Biochemist: Which surface of this bacterial cold-shock protein does our antibody Fv cover?
Target: MAERETGTVKWFNAGKGYGFIERDNGEGDVFVHYSAINGAGFKTLDEGQRVEFDVVESDKGPQAQDVEALGESVTSFSTGPEDSEEIFSDDTDSVF
Starting binder: VH: EVQLQQSGAELVRPGALVKLSCKASGFSVSNYFIHWVKQRPEQGLELIGWIHPKYGTIIYDPKFQDKASITADTSSNTAYLQLSSLTSEDTAVYYCARGRRATMDYWGQGTTLTVSS VL: DIKMTQSPSSMSASLGESVTITCKASRDLFSGVSWYQQKPWKSPKTLIYYADELADGVPSRFSGSGSGQDYSLTISSLESDDTATYYCLQASYTPYTFGSGTKLELK

Structure prediction before any mutation:
């Protein structure tokens, strides 16, 4: 029985399509490829975003699968001071 | 312009507790990882830990887990590093830095902490 | 945790030369590497992120390269202002690990 893990996105290089998740269970970090992110459209993750996922082992170490954002997709209204254009321009670009 | 303004130099006695501050301007601390980095005299850089205030995540390097406490106050746009049970090993410059894209893209000017009996 | 072996620990070079500083990791970092310049009494300055991407305002004579476990910083056409200590950082695996630094002196 696969048990879902939770964690926090450390970084995601949308240009290359991968990043790392800090696992809540203390087992270390897990690699995430864009193809493992559930959803339609451009698949990317925001730094600091909470996620749930499965972990599979590989020759290069653990990898995340079936990655889902936890809770609402808050990036659509997360418009801090640095986002001076007042639009949701950053979270759907750069999945390749 | 992105800036991180750190609190002034501290001279403290062994066993004391100190709280260092890092005030951001040009961005909200709630939206970024804020890292703390230690540099002892004539030594390299060591990560202490980081916080992401929006998501409430705080991570420490195991070496600092019993030494450091990292917090943030989003209403004042300020991150804090508290160091306890101070010894001469804690004499160092302490930096805060904004984390982004697997790097620390903006750094504070550093706070010199001297622990002296 | 990840060992970052930075070499050399120090070096001297002439104006106009090219130098390369290396960092070797104990496991694959998937380009989660950055490079910093620190001058005496100053805070570090970011040069390179994601192993090979130049930070804003950094001269193009600085370049990063590498993949897997092996990463390098190259400084071409050395200027006297390049006298500094250089550090790599891995940010793929917690705890993040800095290299031990490379002191560069211009002759």
């Amino acid at each position: 029985m696969a048990e879902r893990e939770t964690g926090t996105v450390k970084w995601f290089n949308a240009g290359k399509g991968y990043g790392f998740i800090e696992r809540d269970n203390g087992e270390g970090d897990v690699f995430v490829h864009y193809s493992a992110i559930n959803g339609a459209g451009f698949k990317t993750l925001d730094e600091g975003q909470r996620v749930e996922f499965d972990v599979v082992e590989s020759d290069k170490g653990p990898q995340a699968q079936d990655v889902e954002a936890l809770g609402e997709s808050v990036t659509s209204f997360s418009t801090g001071p640095e986002d001076s254009e007042e639009i949701f321009s950053d979270d759907t670009d750069s999945v390749f | 312009e992105v800036q991180l303004q750190q609190s002034g130099a501290e001279l403290v006695r062994p066993g004391a507790l100190v709280k260092l501050s890092c005030k951001a301007s040009g961005f909200s601390v709630s939206n970024y990882f804020i890292h703390w980095v230690k540099q002892r005299p004539e030594q390299g850089l060591e990560l202490i830990g980081w916080i992401h205030p929006k998501y409430g995540t705080i991570i420490y390097d195991p070496k600092f887990q019993d030494k450091a406490s990292i917090t943030a106050d989003t209403s004042s746009n300020t991150a804090y590093l508290q160091l306890s049970s101070l010894t001469s090993e804690d004499t160092a410059v302490y930096y805060c830095a904004r984390g982004r894209r697997a790097t620390m893209d903006y750094w504070g000017q550093g706070t010199t902490l001297t622990v002296s009996s | 945790d990840i060992k970052m072996t930075q070499s050399p620990s120090s070096m001297s070079a002439s104006l106009g030369e090219s130098v390369t500083i290396t960092c070797k990791a104990s496991r694959d970092l998937f380009s989660g590497v950055s490079w910093y310049q620190q001058k005496p009494w100053k805070s570090p300055k970011t040069l390179i992120y994601y192993a090979d991407e130049l930070a804003d305002g950094v001269p193009s004579r600085f370049s990063g390269s590498g993949s897997g476990q092996d990463y390098s910083l190259t400084i071409s056409s050395l200027e006297s202002d390049d006298t500094a200590t250089y550090y790599c950082l891995q940010a793929s695996y917690t705890p993040y690990t800095f290299g031990s630094g490379t002191k560069l002196e211009l002759k």

Structural biologist: A stretch of strands bearing aromatic W11, Y18, F20 and F31 and charged K10, E22 and D29, plus the loop around E47. Target residues go unprefixed; H: and L: mark the binder's heavy and light chains, each numbered sequentially. All structures and binding effects here are computed, not measured.

Biochemist: What's the predicted outcome of H:F33A with L:F30Y?

Structural biologist: A large reduction. H:F33, in CDR-H1, packs on K10, E47 and G48, while L:F30, in CDR-L1, lies against Y18, F20, F31 and K60. The variant has no reliable pose, and either change could be responsible.

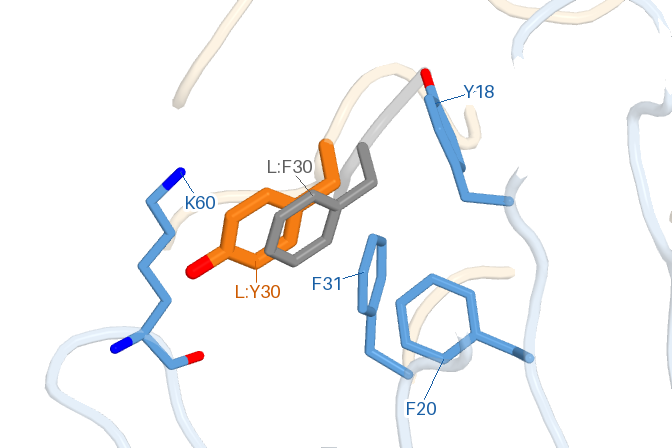
L:F30Y laid onto the earlier pose beside Y18, F20 and F31, with the old side chain gray, the new orange and target residues blue. Here and below, any dashes link polar atoms that lie close in one sampled model; the description keeps to bonds found in a majority of the models.

Biochemist: Is binding lost with L:Y50H?

Structural biologist: Yes, predicted binding declines sharply. This CDR-L2 tyrosine packs on W11 and N13; with histidine, no convincing pose emerges. The smaller, more polar ring probably covers the tryptophan less well.

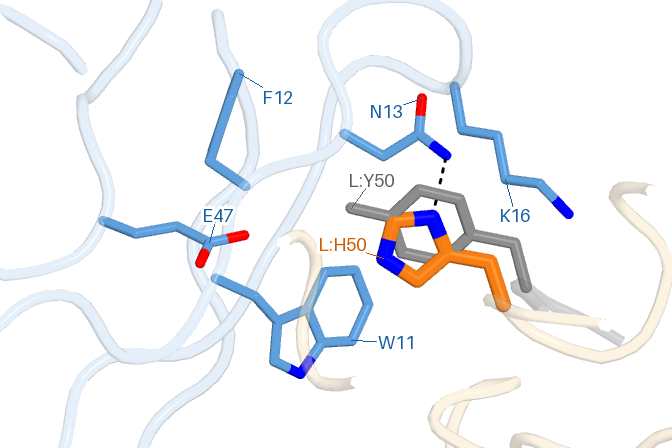
L:Y50H near W11, F12 and N13.

Biochemist: Should I expect better or worse binding if I order H:F33L with H:A102F?

Structural biologist: Much worse, by prediction. H:A102, in CDR-H3, sits against W11, where phenylalanine might be too bulky. But H:F33 also loses its ring, and without a dependable pose I can't separate them.

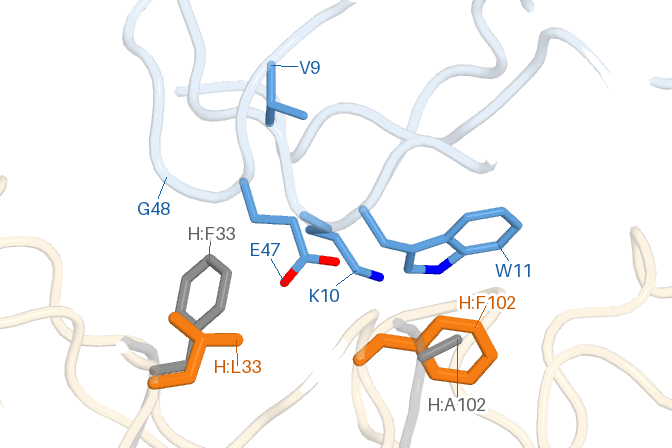
H:A102F and H:F33L laid onto the earlier pose near K10, W11 and E47.

Biochemist: Which binds more tightly, the baseline or H:Y55H with L:S31R?

Structural biologist: The baseline, in the prediction. In CDR-H2, H:Y55 packs on G48 and Q49; histidine instead hydrogen-bonds to the G48 backbone and touches R50. L:S31 only grazes K16 and Y18, but arginine brings positive charge near K16, possibly repelling it. L:T94 also loses its bond to E22.

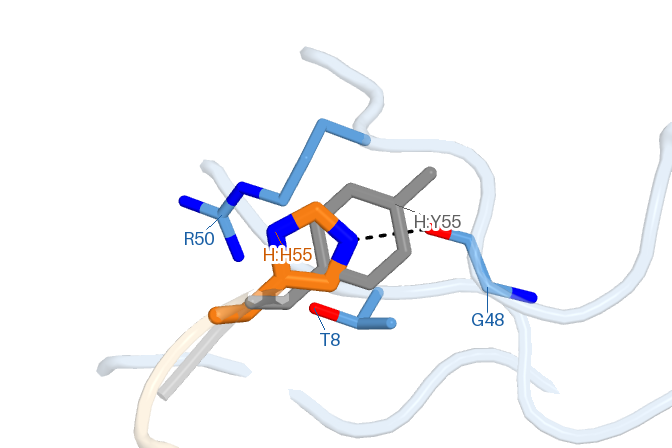
H:Y55H near T8, G48 and R50, with the old binder laid onto the new pose.

Biochemist: How do H:N31G and L:T94V affect binding strength?

Structural biologist: Predicted strength decreases. Neither residue at H:31 makes steady contact. L:T94, in CDR-L3, hydrogen-bonds to K10 and E22; valine keeps a backbone bond to D29 but merely packs on K10. The missing hydroxyl is the likelier cause, though it isn't isolated.

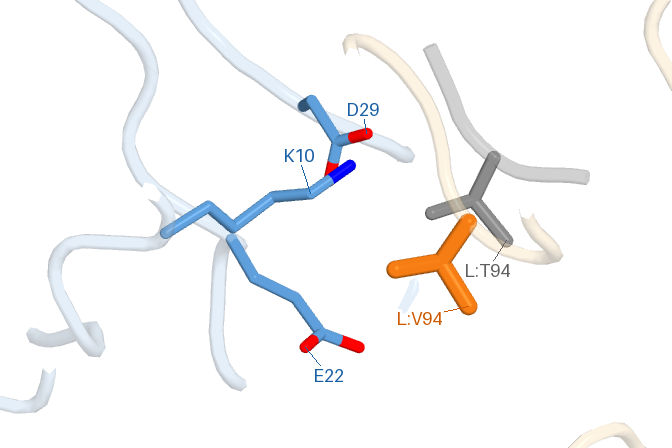
L:T94V beside K10, E22 and D29.

Biochemist: Is H:N31K with H:F33I predicted to bind more strongly?

Structural biologist: No, far more weakly. H:N31 has no lasting contact to lose, and isoleucine puts a branched chain where H:F33 meets K10, E47 and G48. The pose is too uncertain to show which matters.

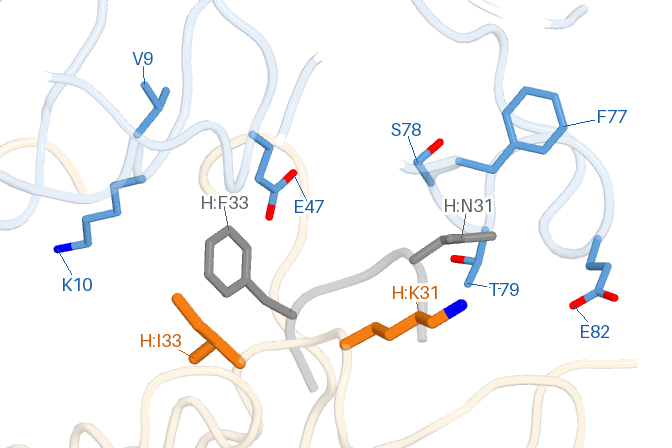
H:F33I and H:N31K with K10, E47 and neighbouring target residues.

Biochemist: What comes of H:R100F?

Structural biologist: A reduction in predicted binding. The CDR-H3 arginine only brushes E47. Phenylalanine packs on it, but H:I59 loses E22, L:Y93 loses D29, and L:S92 loses its backbone bond to K10. Positive charge may suit this acidic loop even without close contact.

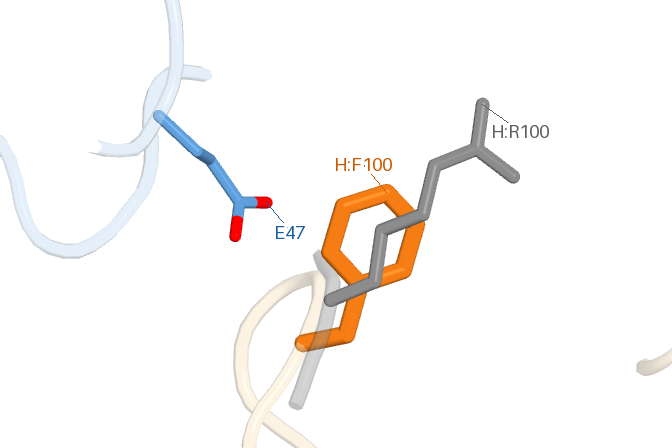
H:R100F beside E47.

Biochemist: Is binding lost with L:T94S and L:Y96D?

Structural biologist: No, the model has it gaining. Serine keeps the bonds to K10 and E22 and now reaches D29 with its side chain. Nearby in CDR-L3, aspartate turns packing on K10 into a salt bridge. Elsewhere, H:W50 gains E22 while H:F33 leaves E47 and G48. Both changes plausibly suit this charged patch, and the pair becomes the baseline.

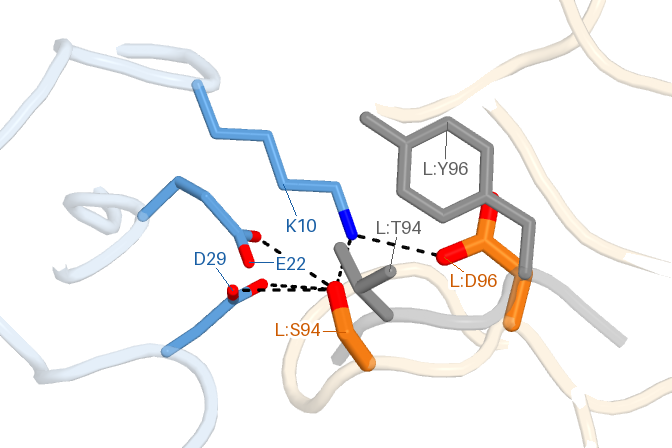
L:T94S and L:Y96D with K10, E22 and D29.

Biochemist: Would an order of H:Y55W with H:R100D give me a better or worse binder?

Structural biologist: Much worse; predicted binding drops, with no trustworthy pose. H:Y55 now packs on T8 and R50 and bonds to the G48 backbone. Tryptophan might not fit there, or aspartate at H:100 might repel E47.

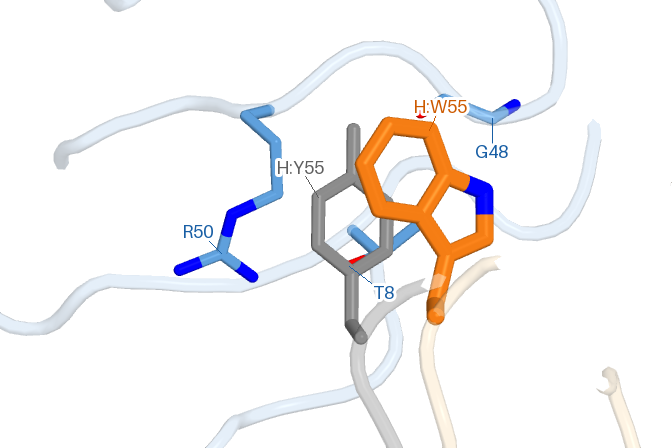
H:Y55W near T8, G48 and R50.

Biochemist: Compare L:S92T with the baseline: which binds more tightly?

Structural biologist: The variant, as modelled. Serine at this CDR-L3 position packs on F20; threonine also touches W11 and restores the backbone bond to K10. Its extra methyl probably fills space between the rings. The pose shifts, returning H:F33 to E47 and G48 but breaking a salt bridge between L:D52 and K16. This change carries forward.

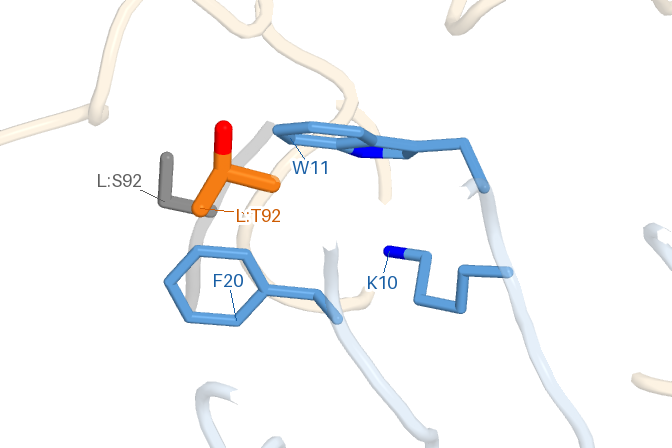
L:S92T with K10, W11 and F20.

Biochemist: What is the impact of L:S94Y?

Structural biologist: Computed binding strength decreases greatly. Tyrosine keeps the backbone bond to D29 and packs on E22, but serine's hydrogen bonds to K10 and E22 vanish. As valine hinted, this spot seems to want a hydroxyl close to the backbone.

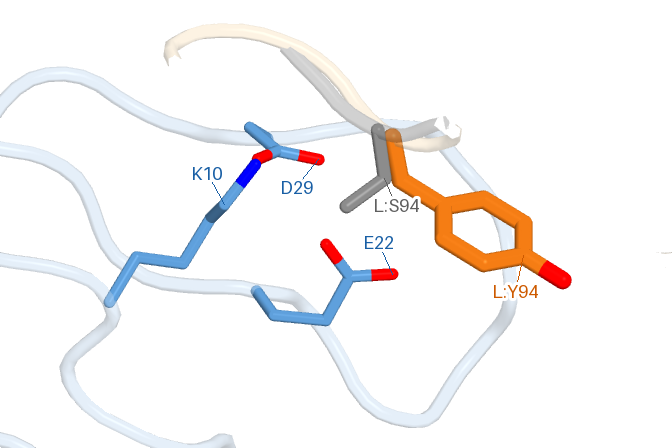
L:S94Y beside K10, E22 and D29.

Biochemist: Is L:D28L with L:Y50H predicted to bind more strongly?

Structural biologist: No, it appears far weaker, with no settled pose. L:D28, in CDR-L1, hardly reaches K60. L:Y50H again removes the tyrosine from W11 and N13, and its earlier trial suggests that alone could suffice.

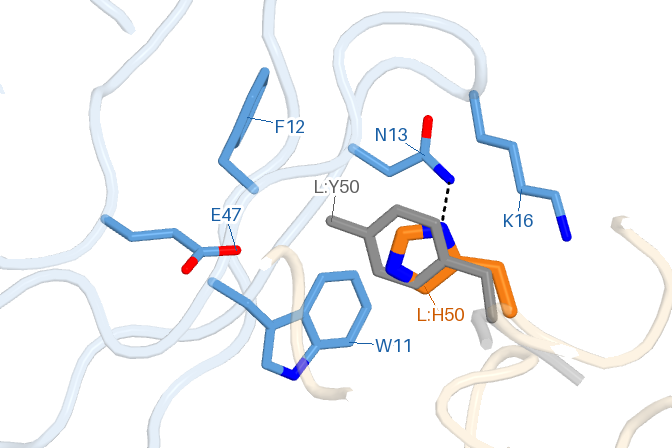
L:Y50H with W11, N13 and K16.

Biochemist: What's the outcome of H:R101N with L:D96Y?

Structural biologist: No meaningful predicted shift, so the baseline stays. H:101, in CDR-H3, bonds to E47 through its backbone, which asparagine does too. Tyrosine at L:96 trades the K10 salt bridge for packing. Unless the changes offset each other, that bridge may be dispensable.

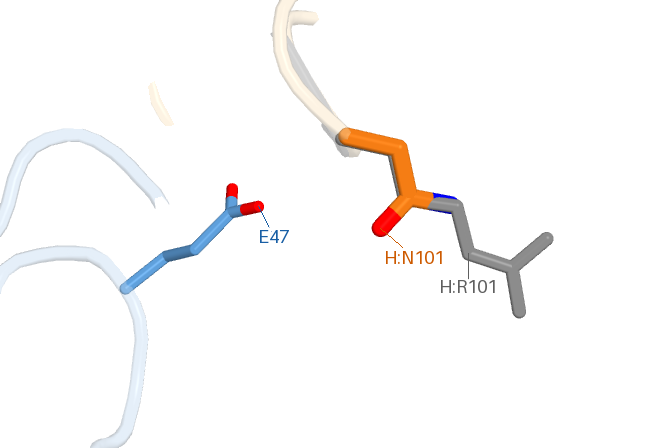
H:R101N beside E47.

Biochemist: Is binding lost with H:H52S and L:T92S?

Structural biologist: Yes, it's expected to decline. H:H52, in CDR-H2, bonds to the E47 backbone and packs on G48, which serine scarcely reaches. L:S92 keeps F20 but gives up W11 and the bond to K10. That agrees with the earlier preference for threonine, though both changes may contribute.

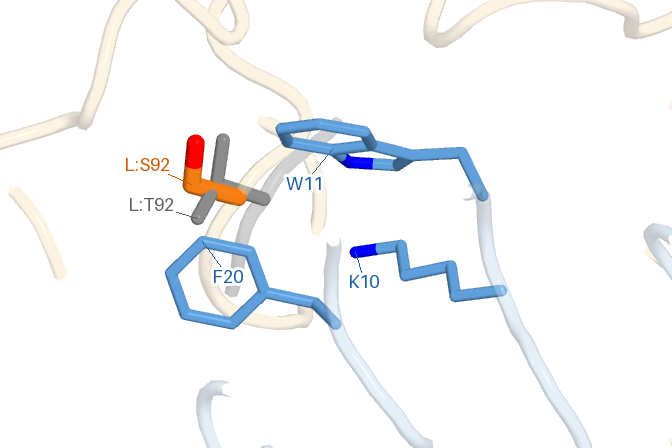
L:T92S with K10, W11 and F20.

Biochemist: Suppose I order L:T92I with L:D96F. Better or worse?

Structural biologist: Far worse, the prediction says, and no credible pose forms. Isoleucine may crowd threonine's place against W11 and F20, while phenylalanine cannot form the K10 salt bridge. Tyrosine seems tolerated at L:96, so I tentatively suspect isoleucine.

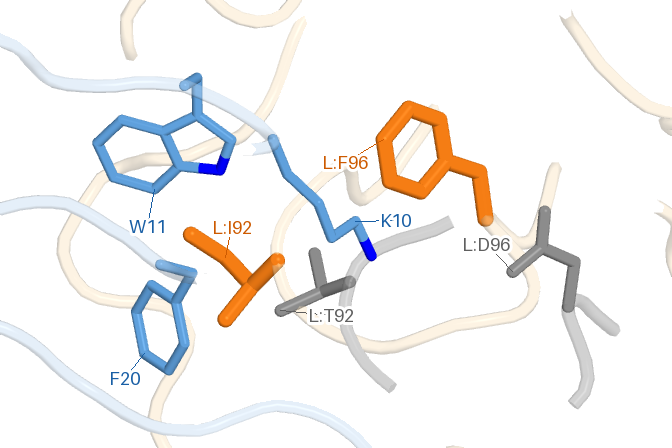
L:T92I and L:D96F near K10, W11 and F20.

Biochemist: Which binds more tightly, H:R100H with L:T92E or the baseline?

Structural biologist: The baseline, by a wide predicted margin. Histidine gains a hydrogen bond to E47. Glutamate still packs on W11 and F20 but loses the backbone bond to K10; the pose shifts, and L:Y93 leaves F20 and D29. A carboxylate may suit those rings poorly, and losing the arginine may also hurt.

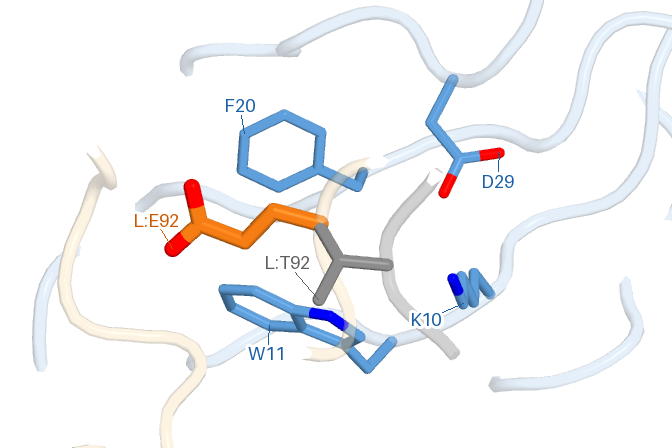
L:T92E with K10, W11, F20 and D29.

Biochemist: How do H:F33P and L:A91M affect binding strength?

Structural biologist: Predicted strength increases. Proline gives up phenylalanine's packing on K10, E47 and G48, only skimming E47. Methionine, in CDR-L3, keeps alanine's backbone bonds to K10 and W11. L:T92 loses its bond to K10, but H:W50 gains T8 and G48, and H:Y55 gains D46. Perhaps CDR-H2 settles closer, though the contacts don't show which change helps. Both are kept.

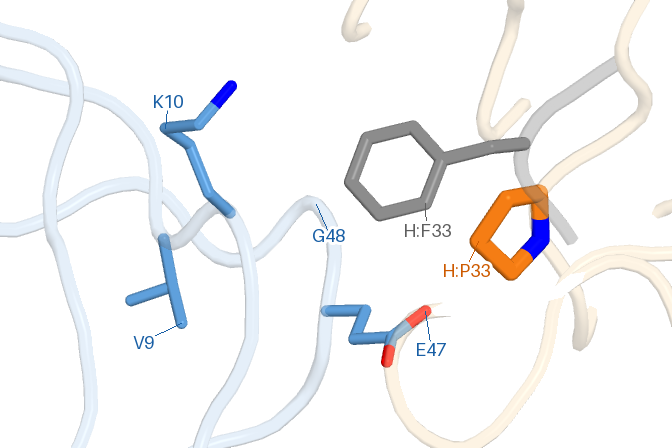
H:F33P near K10, E47 and G48.

Biochemist: Which design is best overall?

Structural biologist: That one, combining H:F33P, L:A91M, L:S92T, L:T94S and L:Y96D. It has a confidently modelled interface and is predicted to bind far better than the start.
Final binder: VH: EVQLQQSGAELVRPGALVKLSCKASGFSVSNYPIHWVKQRPEQGLELIGWIHPKYGTIIYDPKFQDKASITADTSSNTAYLQLSSLTSEDTAVYYCARGRRATMDYWGQGTTLTVSS VL: DIKMTQSPSSMSASLGESVTITCKASRDLFSGVSWYQQKPWKSPKTLIYYADELADGVPSRFSGSGSGQDYSLTISSLESDDTATYYCLQMTYSPDTFGSGTKLELK

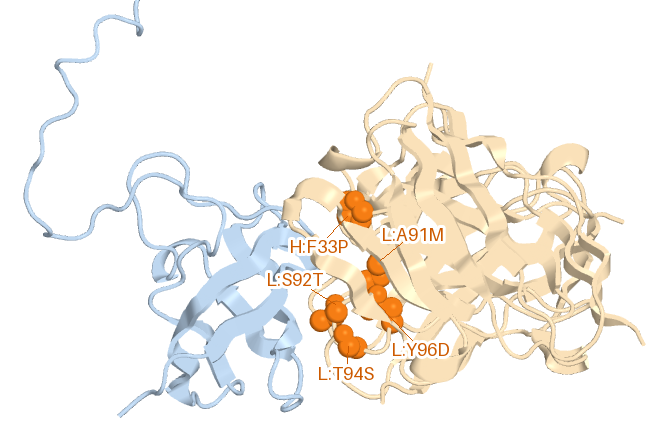
The whole final complex, target pale blue and binder pale orange, with side chains that differ from the start as orange spheres.

Biochemist: So what does this target want from a binder?

Structural biologist: At the charged patch of K10, E22 and D29, the predictions favor a small hydroxyl at L:94. Aspartate at L:96 pairs with K10, though tyrosine may serve. On the aromatic face, they favor threonine at L:92 against W11 and F20, and tyrosine at L:50 against W11 and N13, with L:F30, L:Y93 and H:A102 adding packing.

CDR-H2 covers the G48 region with H:W50, H:H52, H:Y55 and H:T57. L:91 and H:101 bond through their backbones and appear to allow other side chains, and H:33 needs no ring, at least as proline paired with L:M91.

The predictions argue against histidine at L:50, tyrosine at L:94 and phenylalanine in place of H:R100. Less certainly, since these come paired with other changes, they disfavor valine at L:94, larger or charged residues at L:92, and like charges near K16 or E47.